# Fitting a minibinder to a helical site on a TetR family regulator

A protein surface that mixes oily and charged side chains sets a binder two tasks: it must shield the nonpolar groups from water, and it must leave every polar group with either solvent or a partner. The target here, a TetR family transcriptional regulator C-terminal domain-containing protein from Streptomyces, presents such a surface. All structures and binding effects described below are computed predictions, and none has been measured.

Target sequence: MLAVLGFHDRSRAARFDPPAHGLRRLLDHMLDALQEEVRSPGLTRLFATTAGEATDPAHPAHDYFRRRFELMRENNARAVRASIEAGLVRADVDPEALGRALVAVADGLTAQWLMDPSFDVVQHVRKHLEMLMRGIVTDGGGLTAP

Starting binder, 78 residues: MKEEEIKKLLKAYEKLSELLKKKNFEDAVKVIKKFLEDNPDEELWEDAARALESGDDRFLYLVLFAAYLYTQIRRLAQ

In silico complex, binder last:
């Protein structure tokens, strides 16, 4: 049933077009989306629960979430690639791997926040993204520092 | 009464699934709103009114609600 919903995903995450905006704008967009999630804890919990259950291929939302994660990864990778081409991000950064990791960091910290809403999840993600940027910009020392 | 709860959930799930297959999103939203009037869940669905009216995340919420009904039916039927 849900697998046959071939309509354009109109959610905020799916409508963002990173190649036009670059990596910094992608990160700002991610933080804005997270801010909205904090304002809607019931829907955020439903999203997290449903995504976990949909890892079962028999779940009716499996293909919806698989396509959604693919789109998010593809959009993120395009933003990373655009920043590499502009000379802002190191050429040895893997755009596909980073595209996946950005989703994972936001989703992972959100899951922790759903269990303990006392910490500022937006600030935690922001701090992580700032550390990430220092590690991938062309002037950065990253984790390879001596 | 698990039996009555399952019947109510199944009716809503089947109607919602039919409307989504036909791409009738306006009537799908009405199914969700009617279900919420009959089965209040203040914490879960208080957020839905903005999203269903704005349209920006409407499709996501239709999917999430259908998946929610599926999960509740499965849990009660075990």
């Amino acid at each position: 049933m849900l697998a046959v919903l071939g309509f354009h995903d109109r959610s905020r995450a799916a409508r963002f077009d990173p190649p036009a905006h670059g990596l910094r704008r992608l990160l700002d967009h991610m933080l804005d989306a997270l801010q909205e999630e904090v304002r809607s804890p019931g829907l955020t919990r439903l999203f997290a629960t449903t995504a976990g259950e949909a890892t079962d291929p028999a779940h009716p939302a499996h293909d919806y979430f698989r396509r959604r994660f693919e789109l998010m990864r593809e959009n993120n990778a395009r933003a990373v690639r655009a920043s590499i081409e502009a000379g802002l991000v190191r050429a040895d950064v893997d755009p596909e791997a980073l595209g996946r990791a950005l989703v994972a960091v936001a989703d992972g910290l959100t899951a922790q926040w759903l269990m303990d809403p006392s910490f500022d999840v937006v600030q935690h993600v922001r701090k992580h993204l700032e550390m990430l940027m220092r590690g991938i910009v062309t002037d950065g020392g990253g984790l390879t520092a001596p | 009464m698990k039996e009555e709860e399952i019947k109510k959930l199944l009716k809503a799930y089947e109607k919602l699934s039919e409307l989504l297959k036909k791409k009738n999103f306006e009537d799908a939203v009405k199914v969700i709103k009617k279900f919420l009037e009959d089965n209040p869940d203040e914490e879960l669905w208080e957020d839905a009114a903005r999203a269903l009216e704005s349209g920006d995340d409407r499709f996501l919420y239709l999917v999430l609600f259908a998946a929610y009904l599926y999960t509740q039916i499965r849990r009660l039927a075990q």

In the starting model, binder helix 4 lies against target L43, L46, F47, T50 and Y64 and reaches target E53. Binder helix 3 meets the target between S40 and L46, and the loop joining these helices faces target R12 and R15. Each trial makes one or more substitutions in the best binder so far, the current lead, and is judged against it.

## Trial 1: D56->E

In the D56->E variant, the binder's predicted hold on the target is essentially unchanged. Binder D56, in the loop, forms a salt bridge with target R15, and glutamate does the same. The pairing apparently tolerates an extra methylene group. The starting design remains the current lead.

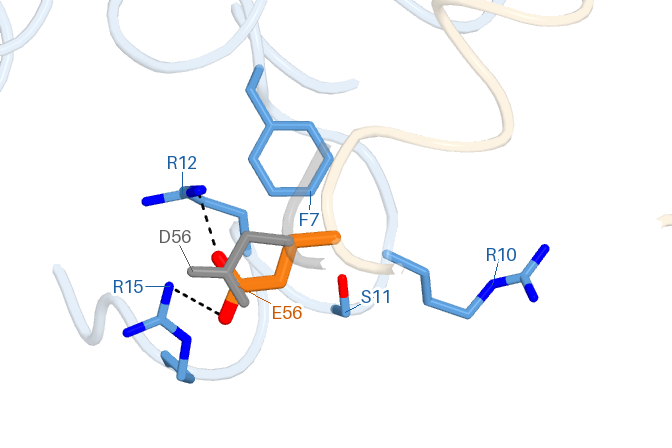
D56->E near target R12 and R15, with the old side chain in gray, the new one in orange and target residues in blue. Here and below, any dashes link polar atoms that lie close in one sampled model; some don't hold up in repeat predictions, and the text doesn't count them.

## Trial 2: L64->F

Predicted engagement of the target by the L64->F variant wanes sharply. Binder L64, on helix 4, sits among target L46, F47 and T50, whereas the variant cannot be placed reliably on the target. This suggests a recess that fits leucine but has no room for a rigid ring. Leucine stays.

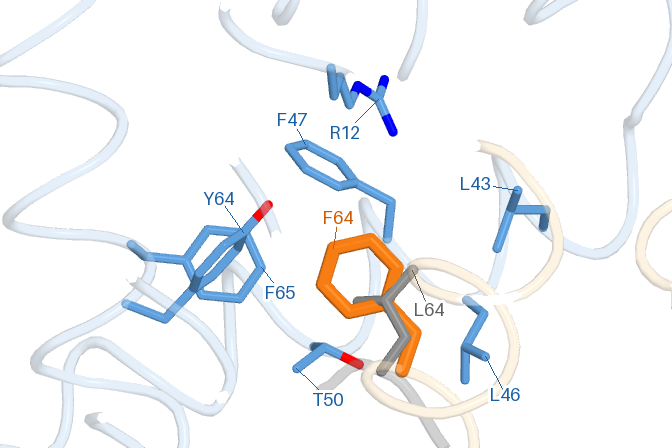
L64->F among target L43, L46, F47 and T50.

## Trial 3: L44->I/D57->G/V63->K

The model suggests that L44->I/D57->G/V63->K leaves affinity far lower than before. In the current lead, binder L44 on helix 3 touches target L46, and binder V63 on helix 4 touches target Y64. Binder D57, in the loop, forms a salt bridge with target R12 and a hydrogen bond to its backbone. The variant has no dependable binding geometry and is dropped. Losing the ion pair or burying a lysine could each be costly, but the effects cannot be separated.

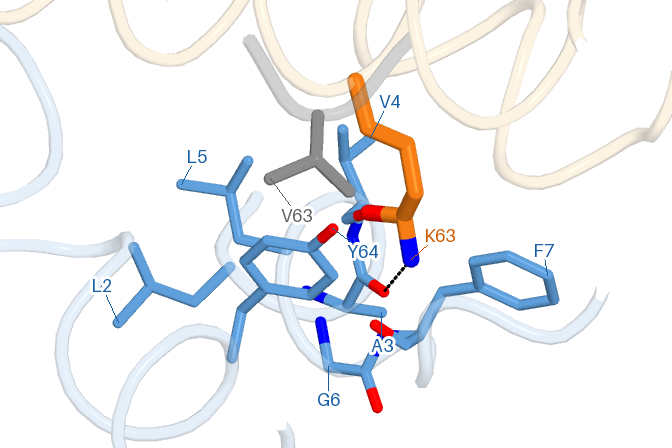
V63->K near target L2, L5, F7 and Y64.

## Trial 4: Y13->M

The short version for Y13->M: binding is predicted to be worse. On binder helix 1, tyrosine and methionine both touch target M1, and the variant even adds a contact between binder V63 and target L5. The contacts do not explain the decline, and tyrosine is kept.

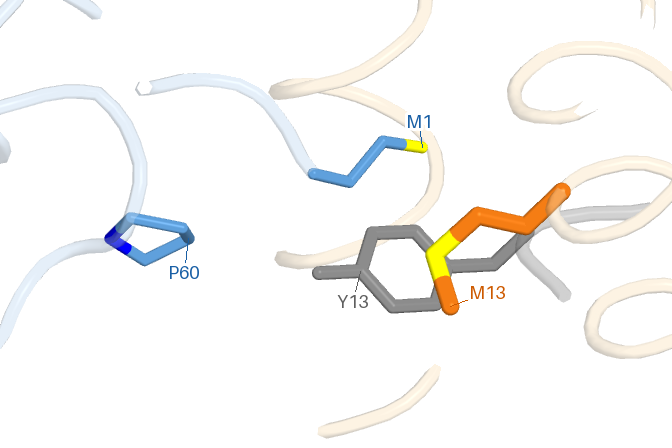
Y13->M beside target M1 and P60.

## Trial 5: Y13->R/Y68->S

In the Y13->R/Y68->S variant, the binder's hold is predicted to be much weaker. Binder Y13 rests against target M1, and binder Y68, on helix 4, against target L46. With both replaced, no trustworthy complex emerges. Serine may leave target L46 uncovered, although the new charge on helix 1 could also contribute. Both tyrosines stay.

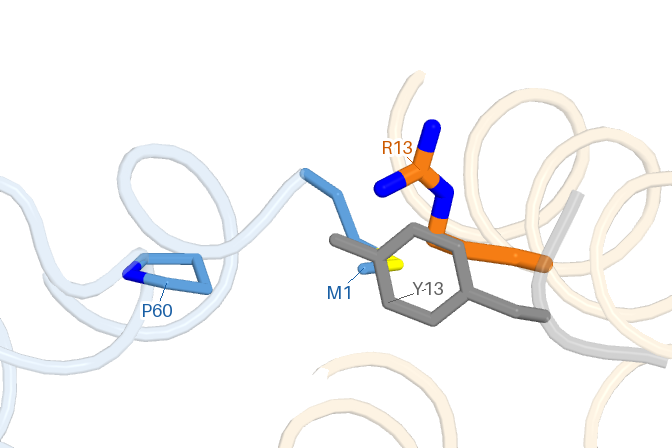
Y13->R beside target M1 and P60.

## Trial 6: D47->Y

Modelled engagement by the D47->Y variant falls steeply. Binder D47, on helix 3, fits against target S40 and L43 and hydrogen-bonds to the backbone of target G42. With tyrosine, the binder's position becomes uncertain. A small carboxylate is well suited to accepting hydrogen bonds from backbone amides, a role that a bulky ring probably cannot fill. Aspartate is retained.

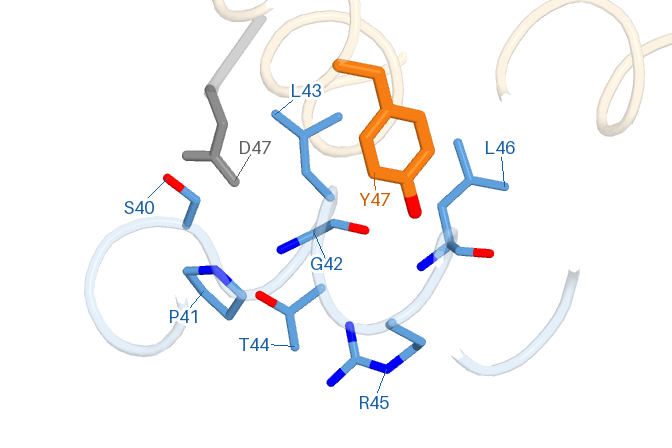
D47->Y, with the variant laid onto the earlier design's pose, near target S40, G42 and L43.

## Trial 7: F25->L

The model suggests that F25->L leaves affinity higher than before. Neither residue at this position on binder helix 2 makes lasting contact with the target, and elsewhere binder D57 loses its hydrogen bond to the backbone of target R12. The contacts do not account for the gain, which might arise within the binder's own fold. This variant becomes the current lead.

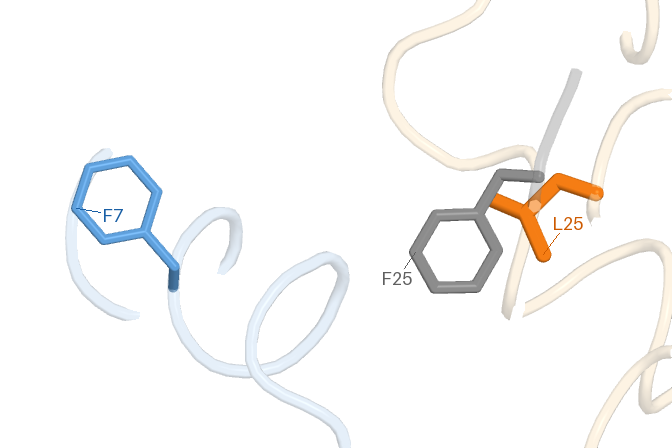
F25->L shown with target F7.

## Trial 8: A51->S/L60->R

In short, A51->S/L60->R is expected to bind far worse. In the current lead, binder A51 on helix 3 only grazes target L43, while binder L60 on helix 4 lies against target F47, Y64 and R68. The variant finds no convincing placement and is discarded. Repulsion between the new arginine and target R68 is plausible, but a contribution from the serine cannot be excluded.

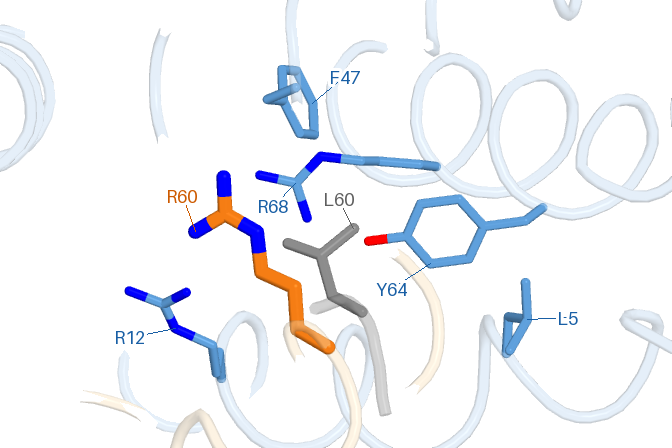
L60->R near target F47, Y64 and R68.

## Trial 9: K23->I/D47->L

In the K23->I/D47->L variant, the computed hold on the target is much weaker. Binder K23, in a loop, has no regular partner on the target, whereas binder D47 now hydrogen-bonds to the backbone of target G42 and L43. The variant's binding mode is unresolved, and it is set aside. Leucine cannot make those bonds, so the result agrees with trial 6, though it does not isolate either substitution.

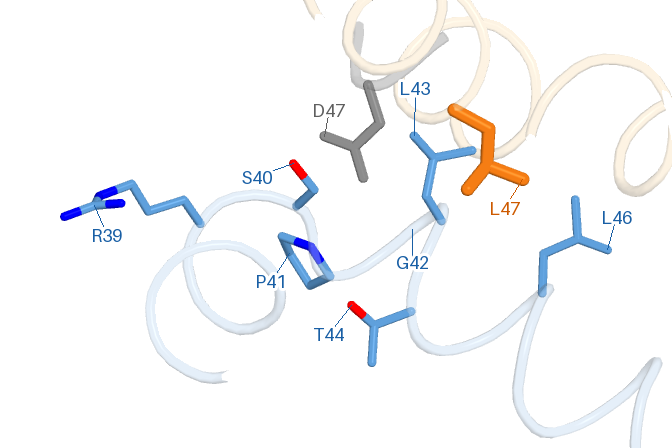
D47->L, with the variant laid onto the earlier design's pose, near target S40, G42 and L43.

## Trial 10: D57->G

Predicted engagement by the D57->G variant drops greatly. The salt bridge from binder D57 to target R12 disappears, glycine offers no stable contact in its place, and binder F65 loses touch with target L43. Both the missing charge and a more flexible loop are reasonable explanations. The current lead keeps its aspartate.

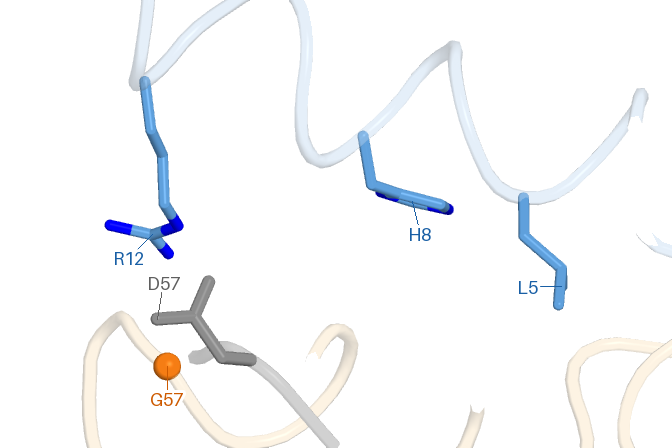
D57->G near target L5, H8 and R12.

## Trial 11: A67->F

According to the model, A67->F leaves affinity far lower. Binder A67, on helix 4, touches target T50, and phenylalanine also reaches target L2, P60, A61 and Y64. Further contacts appear elsewhere, but binder F59 parts from target Y64 and binder L60 from target F47. The ring may act as a wedge, gaining its own contacts while disturbing the fit of the helix. Alanine stays.

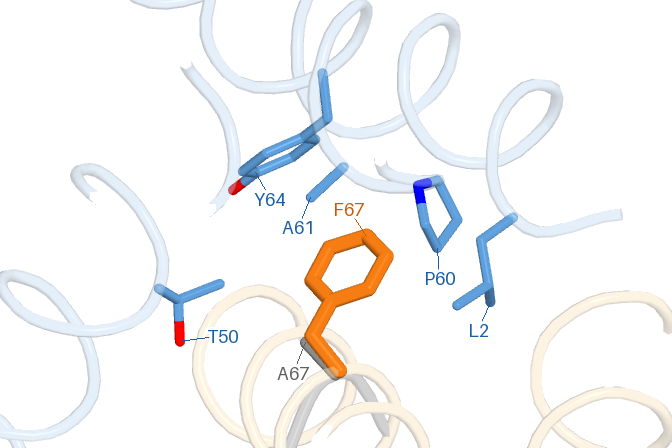
A67->F, with the old binder laid onto the new pose, among target T50, P60, A61 and Y64.

## Trial 12: L44->E/Y68->R

The short version for L44->E/Y68->R: much worse predicted binding. In the current lead, binder L44 meets target G42 and L43, and binder Y68 covers target L46. The variant yields no credible complex and is rejected. Both substitutions bring charge to a nonpolar patch, where shedding water is probably expensive, but their separate costs are unknown.

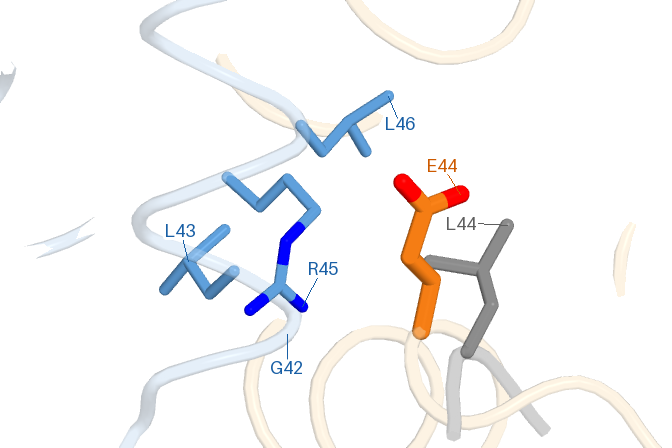
L44->E near target G42, L43, R45 and L46.

## Trial 13: V63->T

In the V63->T variant, the binder's modelled hold is far weaker. Threonine keeps valine's contact with target Y64 and adds target L5, while binder K23 and F59 pick up target H8. However, binder E43 loses its contact with target G42 and its salt bridge with target R45. Because valine and threonine are so alike in shape, the likely cause is the hydroxyl group, perhaps by changing how the binder sits. Valine is kept.

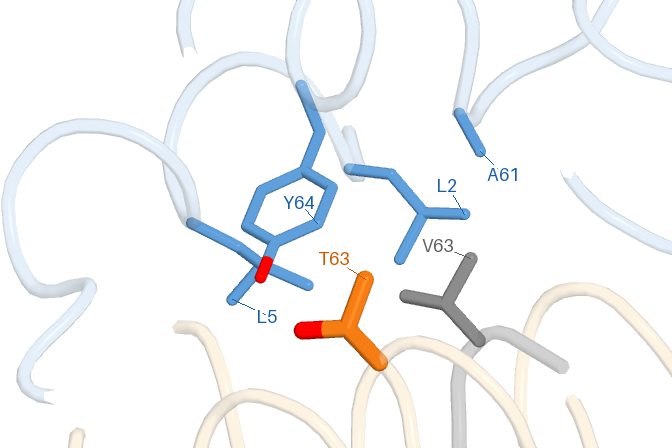
V63->T near target L2, L5, A61 and Y64.

## Trial 14: D56->K/L60->H/T71->R

Predicted engagement by the D56->K/L60->H/T71->R variant intensifies. Binder D56 has no persistent target contact in the current lead, and neither does the lysine. Binder H60 preserves leucine's contacts with target F47, Y64 and R68 and adds hydrogen bonds to the tyrosine and arginine. Farther along helix 4, binder T71 hydrogen-bonds to target E53. Its replacement, R71, forms a salt bridge with that glutamate, lies against target T49 and hydrogen-bonds to target T50.

Both helix substitutions appear to supply polar partners without sacrificing packing, although no single change can be credited. All three pass into the current lead.

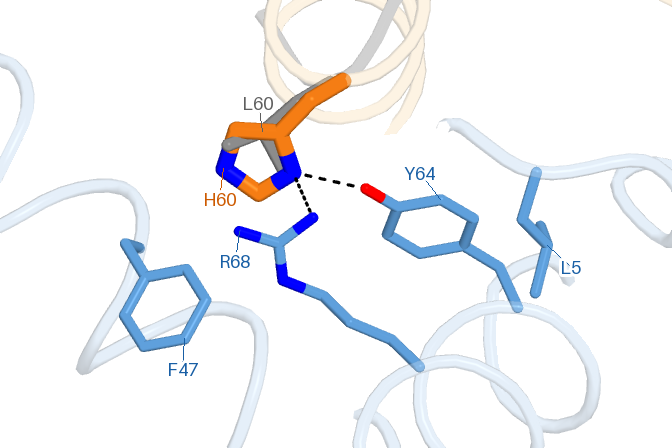
L60->H among target F47, Y64 and R68.

## Trial 15: L20->T/R71->M

The model suggests that L20->T/R71->M leaves affinity lower than before. On helix 1, binder L20 has no lasting target contact, and threonine merely brushes target A3. Binder M71 still touches target E53 but lacks arginine's salt bridge and hydrogen bond. The binder shifts, its R75 pairing with target E53 and its A67 leaving target T50. This is consistent with a useful role for binder R71, though the helix 1 change may also matter. Neither substitution is adopted.

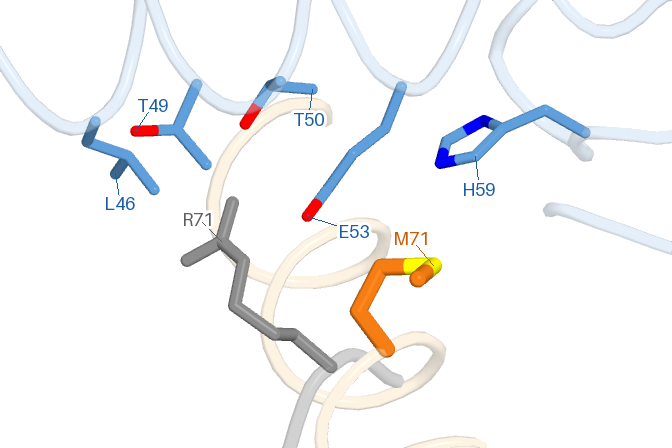
R71->M near target T49, T50 and E53.

## Trial 16: Y13->E/V63->T

Put briefly, Y13->E/V63->T is expected to bind much worse. Binder Y13 now only skims target P60, whereas glutamate contacts target M1 and hydrogen-bonds to its backbone. Binder T63 again touches target L5 as well as Y64. Binder D57 and H60 gain interactions with target R12, but binder F59 loses target Y64, and binder L64 and A67 lose target T50. Peripheral gains seem not to repay central losses, and V63->T may be sufficient cause, given trial 13. The current lead stands.

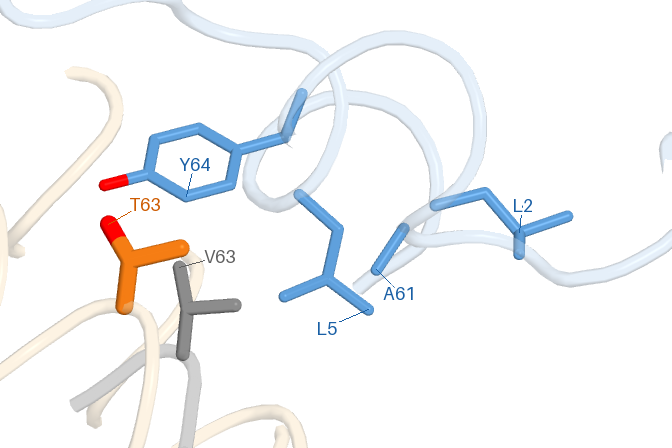
V63->T shown with target L2, L5, A61 and Y64.

## Trial 17: Y61->T/F65->I

In the Y61->T/F65->I variant, the binder's predicted hold is stronger. Both positions are on helix 4. Binder T61 maintains the contact that tyrosine makes with target L43. Binder F65 has no consistent target contact in the current lead, and isoleucine lightly touches target L46. Smaller side chains may let the helix settle more comfortably, but these modest contact changes do not establish a cause. The pair is carried forward.

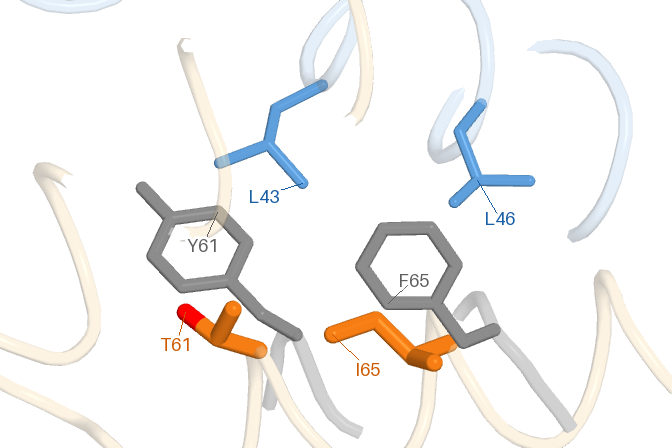
Y61->T/F65->I beside target L43 and L46.

## Trial 18: L9->A/V63->T/A67->F

Computed engagement by the L9->A/V63->T/A67->F variant wanes. Binder position 9, on helix 1, makes no sustained target contact with either side chain, and binder T63 keeps valine's contact with target Y64. Binder F67 extends beyond target T50 to P60, A61, Y64 and F65, while binder F59 again loses target Y64. The pattern recalls the possible wedge of trial 11, although the three effects are entangled. None of these substitutions is retained.

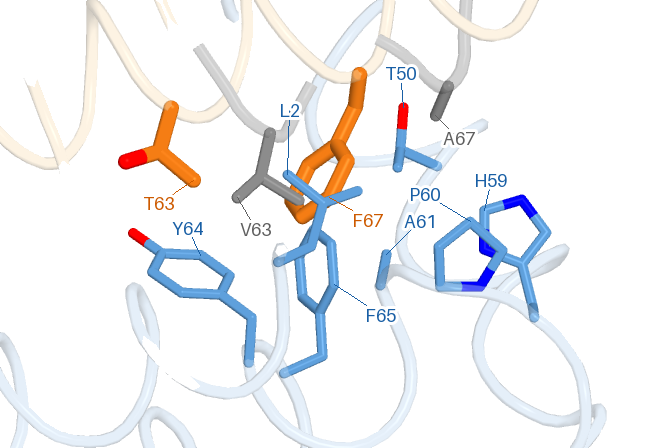
V63->T/A67->F near target T50, P60, A61, Y64 and F65.

## Trial 19: H60->F

The model suggests that H60->F leaves affinity lower than before. Phenylalanine touches target F47, Y64 and R68 just as histidine does, but the hydrogen bond to target Y64 is gone. Since this is the only substitution, the comparison supports the inference that histidine's polar ring offers something beyond packing. Histidine stays.

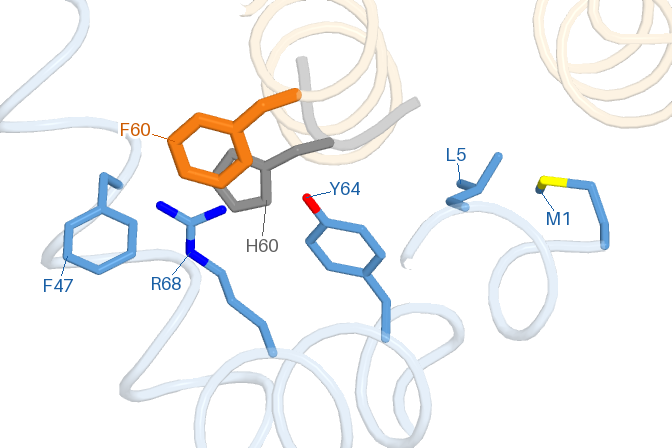
H60->F among target F47, Y64 and R68.

## The resulting design

The best design overall is the one from trial 17. It carries F25->L/D56->K/L60->H/Y61->T/F65->I/T71->R and is predicted to bind far better than the starting design, with a confidently modelled interface.

Final binder sequence: MKEEEIKKLLKAYEKLSELLKKKNLEDAVKVIKKFLEDNPDEELWEDAARALESGKDRFHTLVLIAAYLYRQIRRLAQ

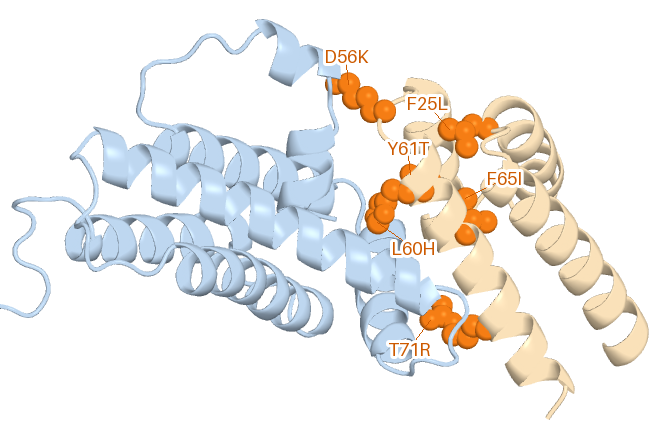
The whole final complex, with the target in pale blue, the binder in pale orange and side chains that differ from the start as orange spheres.

## What this target wants from a binder

The predictions favor a closely fitted nonpolar center. Binder L44, L64 and Y68 gather around target L46, with binder L64 also meeting target F47. Binder F59 and V63 lie against target Y64, and binder A67 against target T50. Size matters here: leucine is preferred to phenylalanine at binder position 64, and alanine to phenylalanine at 67. The smaller binder residues T61 and I65 are favored as a pair, and binder L25 helps without steady contact.

Around that center, the predictions favor polar groups with specific partners. These are aspartate at binder position 47 for the backbone of target G42 and L43, histidine at 60 for target Y64, and probably arginine at 71 for target E53. Binder E43 pairs with target R45, binder R50 bonds to target R39 and S40, and binder Y70 rests on target H59 and P60, although no trial varies them. Binder D57 is worth keeping in preference to glycine, even though its salt bridge is not a steady feature of the final interface.

The changes to avoid are large rings at binder positions 47, 64 and 67, polar side chains at 63 and, on the evidence of combined substitutions, new charges facing target L43 and L46 or an arginine facing target R68. Extra contacts alone do not improve predicted binding, especially when they displace established ones with target F47, T50 and Y64.